Side-chain choices for a nanobody against an actinomycete beta-sandwich protein

A tyrosine on one of the target's strands offers its aromatic ring to an approaching binder, with hydrophobic side chains nearby and backbone groups available for hydrogen bonding. The target is an LtfC/p132/Gp6 beta-sandwich domain-containing protein from Actinomycetes, and the binder is a 125-residue nanobody.

Target sequence: MTDIRRPTPTGNLNLPTVGDFTVSYEFSDGSDFPSAAELYFLIGRASGPQTRWDFTINGGVATLKIESEAVAQVKPQTPFWLMLGDLSTSPSTELEILTGRVKKVNANG

Starting nanobody: QVQLQESGGGLVQAGGSLRLSCTTSGFTDDLYSLSWFRQAPGEEREFVGEILVLFGFTRYADSVKGRFTISRDNAKNTFYLQMNSLKTEDTAVYYCARPRGYFSDGYSPSDYDPWGQGTQVTVSS

All structures and binding outcomes here were predicted by computation, and none was measured. Numbering runs sequentially along each chain and follows no antibody scheme. Each variant was made from, and compared with, the best design up to that point, called the parent. Mutations always refer to the nanobody.

The first variant combined G56T and T58K in CDR2 with F103H in CDR3. Gly56 and Thr58 had formed backbone hydrogen bonds with target Ser28 and Glu26, respectively, while Phe103 lay against target Leu98. The combination was predicted to impair binding. It gave no reliable model of the complex, so the harm could not be traced to either loop.

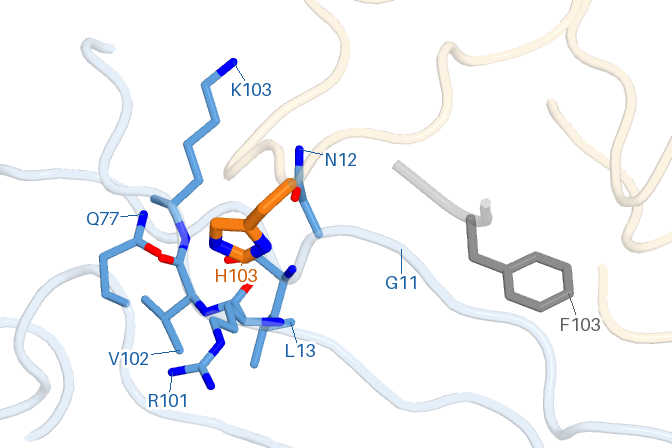
F103H is shown on the parent's pose near target Gly11, Asn12 and Leu13, with the old side chain gray, the new one orange and target residues blue. The close-ups each come from a single predicted structure, whose polar contacts are dashed; some don't hold up in repeat predictions, and the text doesn't count them.

G56Q changed only the glycine whose backbone bonded to target Ser28. Predicted binding weakened, and the nanobody could not be placed with confidence. Glycine may be needed here because it allows a close approach, or a backbone shape that other residues resist.

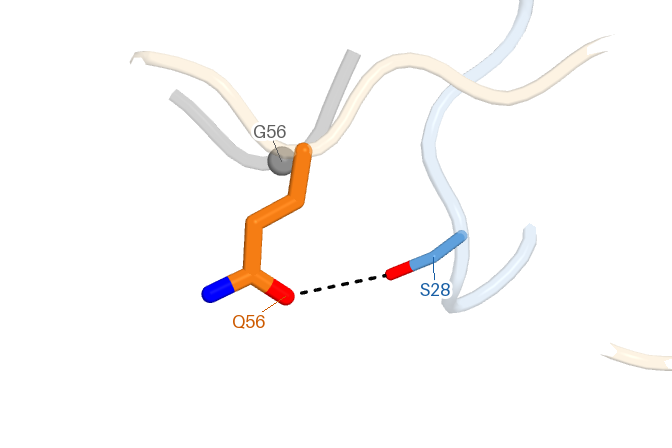
G56Q is shown beside target Ser28.

In CDR3, D105R replaced an aspartate whose backbone hydrogen-bonded to target Asn14. This mutation was predicted to impair binding. The new contacts were uncertain, but a long, positive side chain might fit poorly near target Arg101 and Lys103.

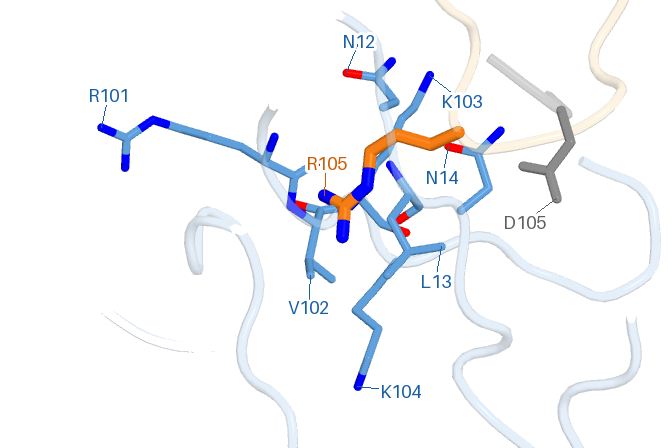
D105R is laid onto the parent's pose near target Asn14, Arg101 and Lys103.

The neighboring Gly106, which only grazed target Asn14, was the site of G106D. Modelled binding declined, and no dependable arrangement emerged. So light a contact hardly explained the result, although the loop might rely on glycine's flexibility.

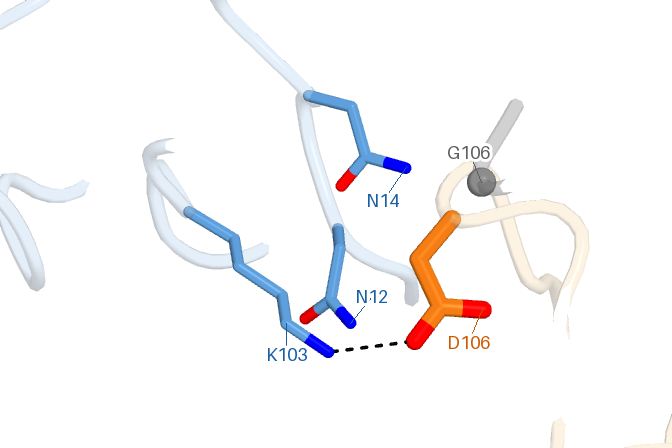
G106D is shown with target Asn12, Asn14 and Lys103.

Y102P put proline where a CDR3 tyrosine had paired its backbone with that of target Thr10. The prediction was for impaired binding, with the complex left unresolved. Proline lacks an amide hydrogen and restricts the chain, either of which could disturb backbone pairing.

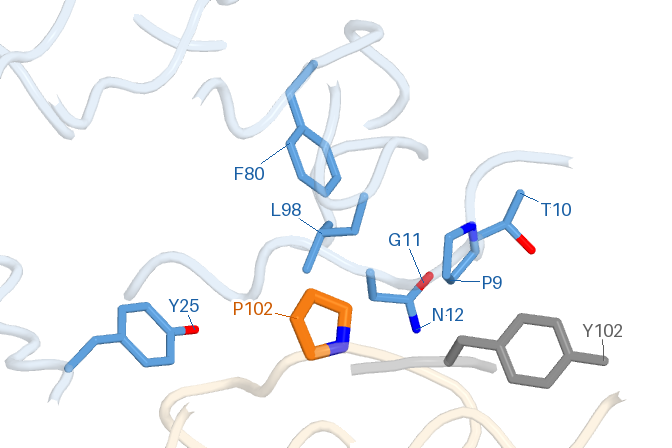
Y102P is laid onto the parent's pose beside target Pro9, Thr10 and Gly11.

G56F, S104W and D111G came together. Gly56 had bonded to target Ser28, and in CDR3 Ser104 had hydrogen-bonded to target Asn14 while Asp111 formed a salt bridge with target Lys103. The set was predicted to impair binding and yielded no trustworthy structure. Losing the polar contacts might have mattered, but replacing Gly56 had already been costly by itself.

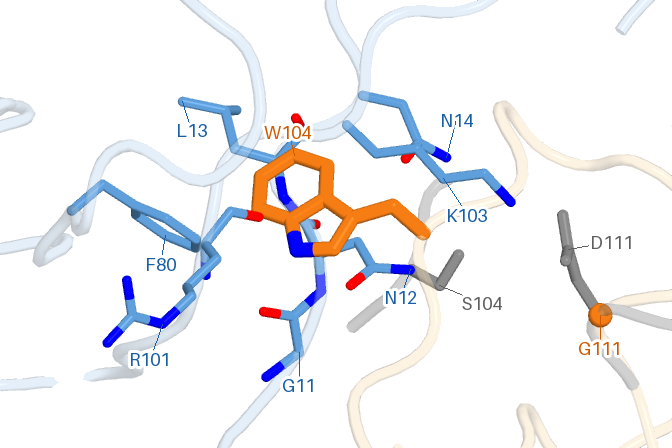
S104W and D111G are laid onto the parent's pose near target Asn14 and Lys103.

F57L altered a CDR2 phenylalanine that sat among target Tyr25, Phe27, Phe33 and Leu39. It was predicted to improve binding greatly, and this variant became the parent. Leu57 kept the aromatic partners but no longer reached Leu39. The smaller, branched side chain probably fitted this hydrophobic patch with less crowding, a reminder that touching more residues need not mean fitting better.

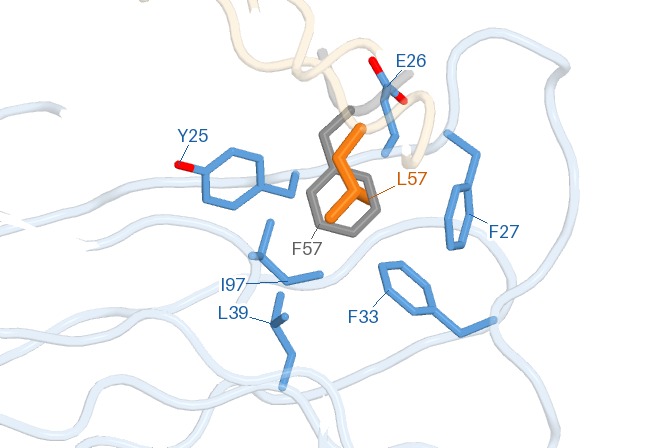
F57L is shown among target Tyr25, Phe27, Phe33 and Leu39.

Y102S shortened the CDR3 tyrosine, which in this parent only brushed target Thr10. Predicted binding improved, and the mutation was carried forward with F57L. Ser102 settled against target Pro9 and Thr10 and paired its backbone with Thr10. The nanobody's Phe103 also gained a backbone bond to Thr10, and its Asp105 gained hydrogen bonds to the backbone and side chain of target Asn14. Removing the ring seemed to let CDR3 seat more closely.

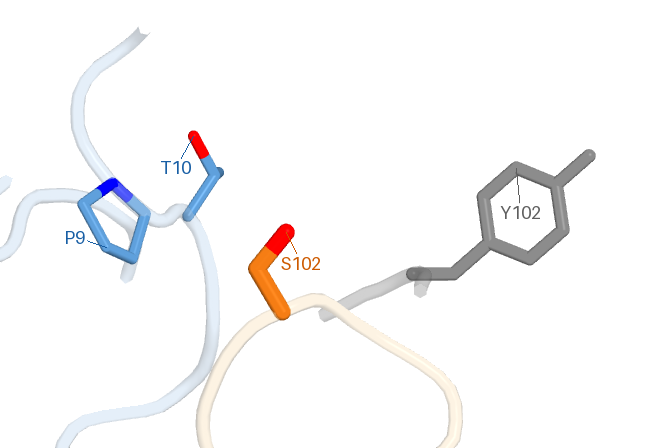
Y102S is shown beside target Pro9 and Thr10, with the earlier binder laid onto the variant's pose.

Another variant carried L57F, S102F and D105P. Leu57 had occupied the target's aromatic patch, Ser102 had met target Pro9 and Thr10, and Asp105 had held target Asn14. Together the mutations were predicted to impair binding severely. No reliable placement was found, though restoring bulk at 57 and 102 plausibly undid the earlier gains.

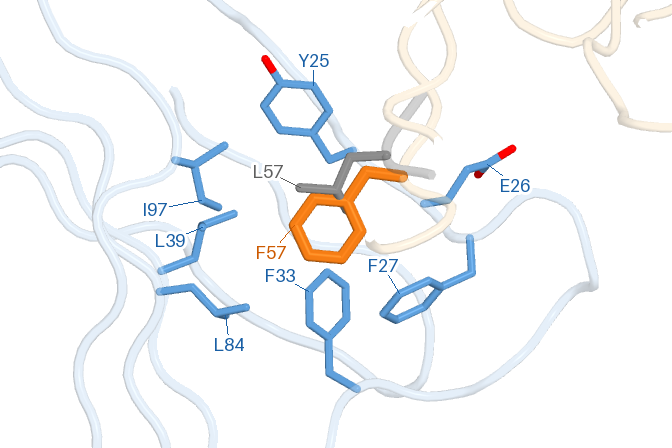
L57F is shown with target Tyr25, Phe27, Phe33 and Leu39.

F55W, T58H and G101Q spanned both loops. In CDR2, Phe55 had rested on target Ile97, and Thr58 had bonded to the backbone of target Glu26 through both its backbone and its hydroxyl. Gly101 in CDR3 had skimmed target Thr10. Computed binding fell sharply, leaving the geometry uncertain. Each mutation added bulk, so crowding was possible, but none could be singled out.

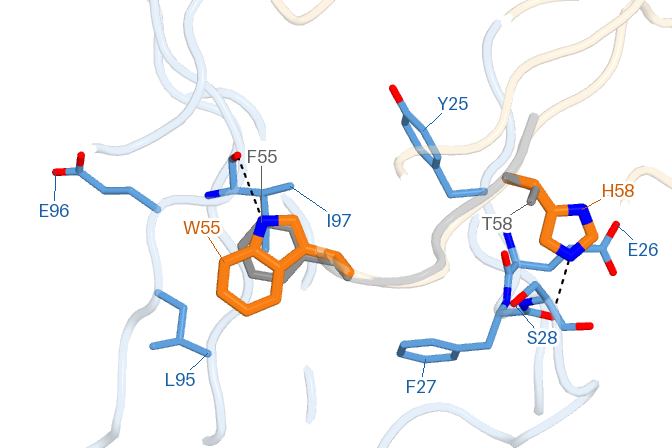
T58H and F55W are shown near target Glu26, Ser28 and Ile97.

L57F, T58I and D105Y changed the residues facing the target's aromatic patch, Glu26 and Asn14, respectively. This set was predicted to impair binding greatly. Phe57 additionally reached target Leu39 and Ile97, while Tyr105 lay against target Leu13 and Tyr25 and bonded through its backbone to Asn12 and Asn14. Ile58 kept the backbone pairing with Glu26. The side-chain hydrogen bonds of Thr58 and Asp105 were gone, however, and the added contacts apparently could not offset those losses and the return of phenylalanine.

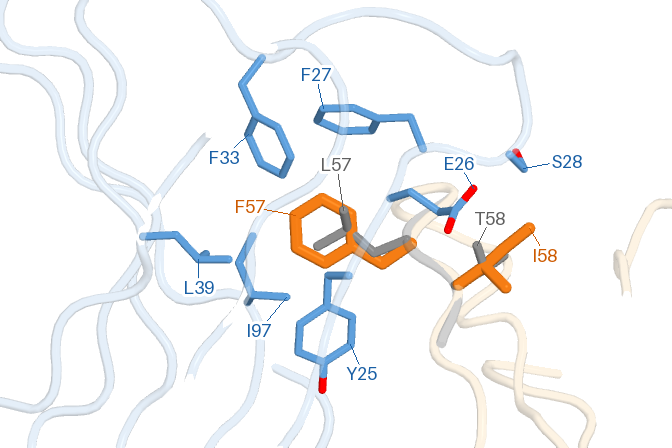
L57F and T58I are shown along target Tyr25, Glu26, Phe27 and Ser28.

R59H replaced the CDR2 arginine that lay against target Tyr25. A large loss of binding was predicted. His59 still touched Tyr25, and it added contact with target Val23 and a hydrogen bond to the backbone of target Ser24. But the nanobody shifted: its Leu52 left target Leu98, and its Ser102 lost both the Pro9 contact and the backbone pairing with Thr10. The local gains probably came at the expense of the wider fit.

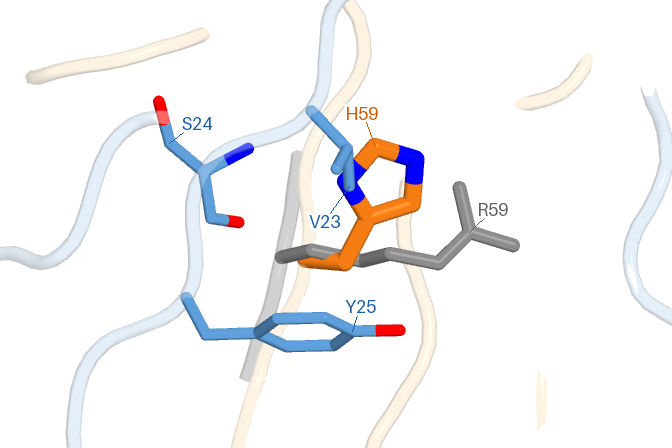
R59H is shown beside target Val23, Ser24 and Tyr25.

G56V, T58F and S102R each changed a residue that paired with the target's backbone, at Ser28, Glu26 and Thr10, respectively. They were predicted to impair binding heavily, and no convincing complex formed in the model. Larger side chains may have obstructed the pairing, although their separate effects were unknown.

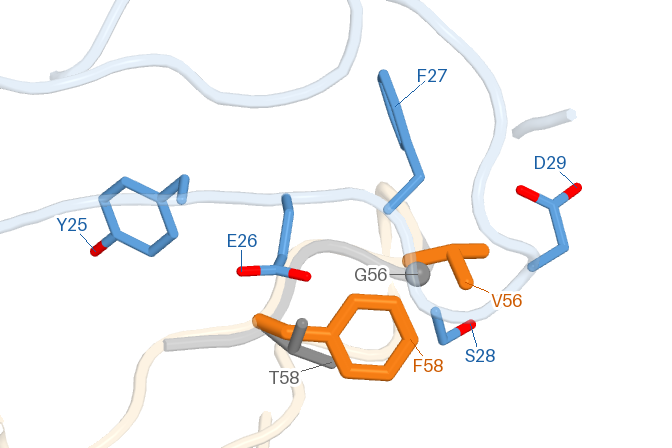
T58F and G56V are laid onto the parent's pose near target Glu26, Ser28 and Asp29.

L57F, S102D and D105P revisited the contacts with the target's aromatic patch, Pro9 and Thr10, and Asn14. Predicted binding was much weaker. Phe57 again reached target Leu39, Asp102 scarcely met Thr10, and Pro105 touched Asn14 without hydrogen-bonding to it. The nanobody's Tyr107 also lost target Val105. A looser CDR3 likely added to the cost of reversing F57L.

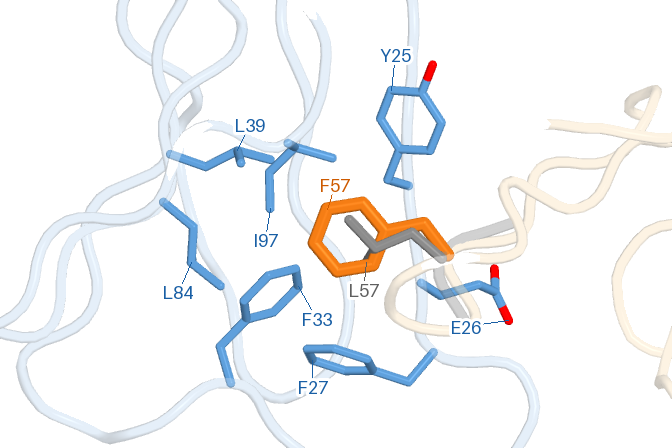
L57F is shown amid target Tyr25, Phe27, Phe33, Leu39 and Ile97.

R59F put a phenyl ring in place of the arginine beside target Tyr25. It was predicted to impair binding greatly, and the new contacts could not be established. Since histidine had also fared poorly, this position may need arginine's reach, flexibility or charge more than an aromatic partner for the tyrosine.

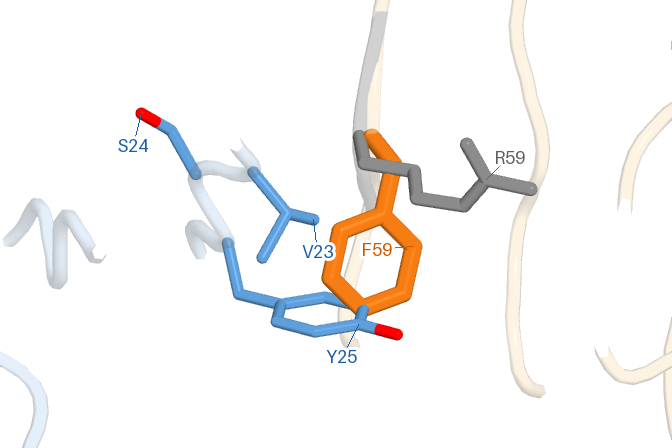
R59F is laid onto the parent's pose beside target Val23, Ser24 and Tyr25.

L52E introduced a charge at the CDR2 leucine that leaned on target Leu98. Modelled binding dropped steeply. Glu52 found no lasting partner, and the nanobody's Phe103 lost contact with target Gly11. Stripping water from a carboxylate is costly, and this hydrophobic surface probably offered little in return.

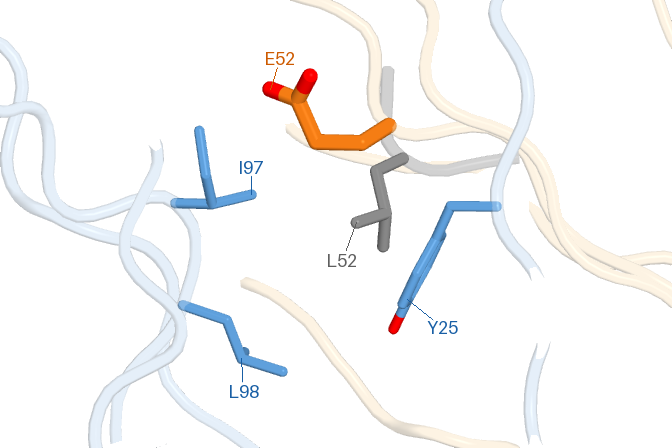
L52E is shown with target Tyr25, Ile97 and Leu98.

S102L, D105P and S108D all lay in CDR3. Ser102 and Asp105 had bonded to target Thr10 and Asn14, whereas Ser108 had no consistent partner. The variant was predicted to impair binding. Leu102 lost steady contact, Pro105 only grazed Asn14, and Asp108 brushed target Lys103 and Gly109. The nanobody's Phe103 and Tyr107 lost contacts too, suggesting that the loop had loosened along with its hydrogen bonds.

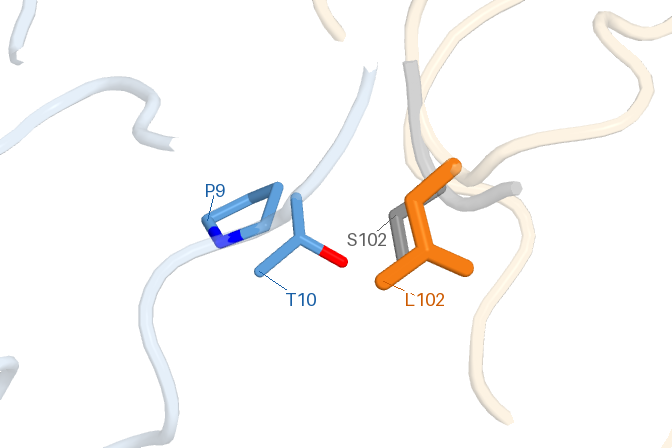
S102L is shown beside target Pro9 and Thr10.

L54F and F55Y in CDR2 were combined with S108D. Of the old residues, only Phe55 had a steady partner, target Ile97. The combination was predicted to improve binding and became the parent. Phe54 now lay against target Arg6, Tyr55 stayed on Ile97, and Asp108 made no persistent contact. The nanobody's Phe103 gained target Pro9, while its Ser102 lost backbone pairing with Thr10 but had a side-chain bond to it. An aromatic ring beside arginine can form a cation–pi interaction, which may have helped, but no variant isolated any of these mutations.

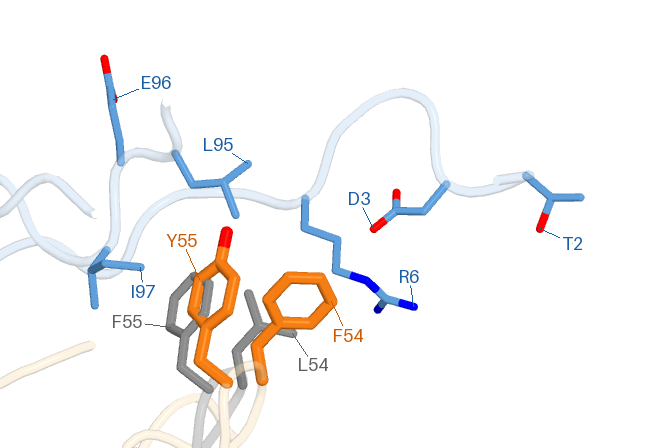
F55Y and L54F are shown near target Arg6, Leu95 and Ile97.

F54E, S102R and F103L were made on that parent. Phe54 had touched target Arg6, Ser102 had met target Pro9 and Thr10, and Phe103 had spanned target Pro9, Gly11 and Leu98. The changes were predicted to impair binding. Glu54 did not engage Arg6 despite its opposite charge, and Leu103 retained only its backbone bond to Thr10. Arg102 touched target Pro7 and bonded to the backbones of Thr8 and Thr10, so a long side chain could fit there. Elsewhere, Asp108 gained a salt bridge with target Lys103 and Leu52 left Leu98. The lost packing probably outweighed the new polar contacts.

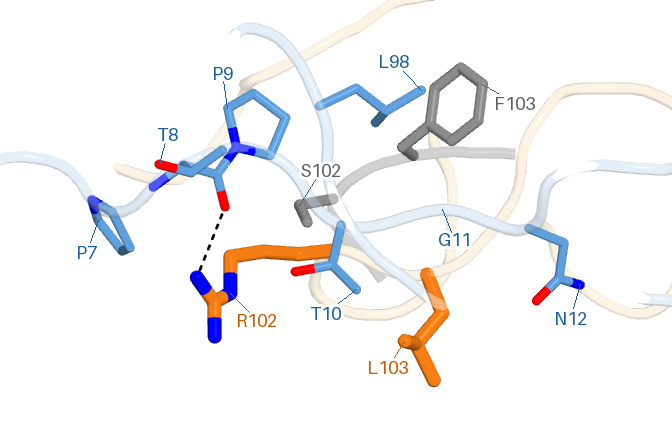
S102R and F103L are shown with target Pro7, Thr8, Pro9, Thr10 and Leu98.

The best design overall carried L54F, F55Y, F57L, Y102S and S108D. It was predicted to bind far better than the starting nanobody, and its interface was modelled with confidence.

Final nanobody: QVQLQESGGGLVQAGGSLRLSCTTSGFTDDLYSLSWFRQAPGEEREFVGEILVFYGLTRYADSVKGRFTISRDNAKNTFYLQMNSLKTEDTAVYYCARPRGSFSDGYDPSDYDPWGQGTQVTVSS

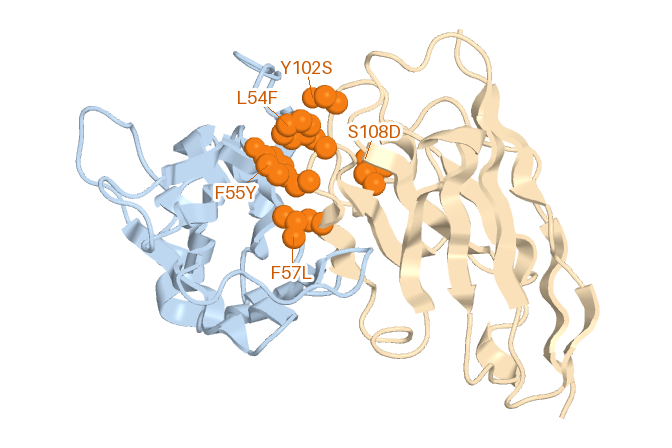
The whole final complex is shown with the target pale blue, the binder pale orange and the side chains that differ from the start as orange spheres.

Against this target, the predictions favor a CDR2 that pairs with the backbone of target Glu26 and Ser28 while covering the nearby hydrophobic surface. Single mutations support glycine at 56, leucine over phenylalanine at 57, arginine at 59 against target Tyr25, and leucine at 52 against target Leu98. Threonine at 58 and aromatic residues at 54 and 55, facing target Arg6 and Ile97, also belong to the favored pattern, though their evidence comes only from combinations.

In CDR3, the predictions favor a small serine at 102 beside target Pro9 and Thr10, aspartate at 105 to hydrogen-bond with target Asn14, glycine at 106 and, less certainly, phenylalanine at 103 against target Leu98. They argue against a side chain at 56, a ring at 59, a negative charge at 52 or 106, proline at 102 and arginine at 105, and against extra contacts that displace either loop from its seat.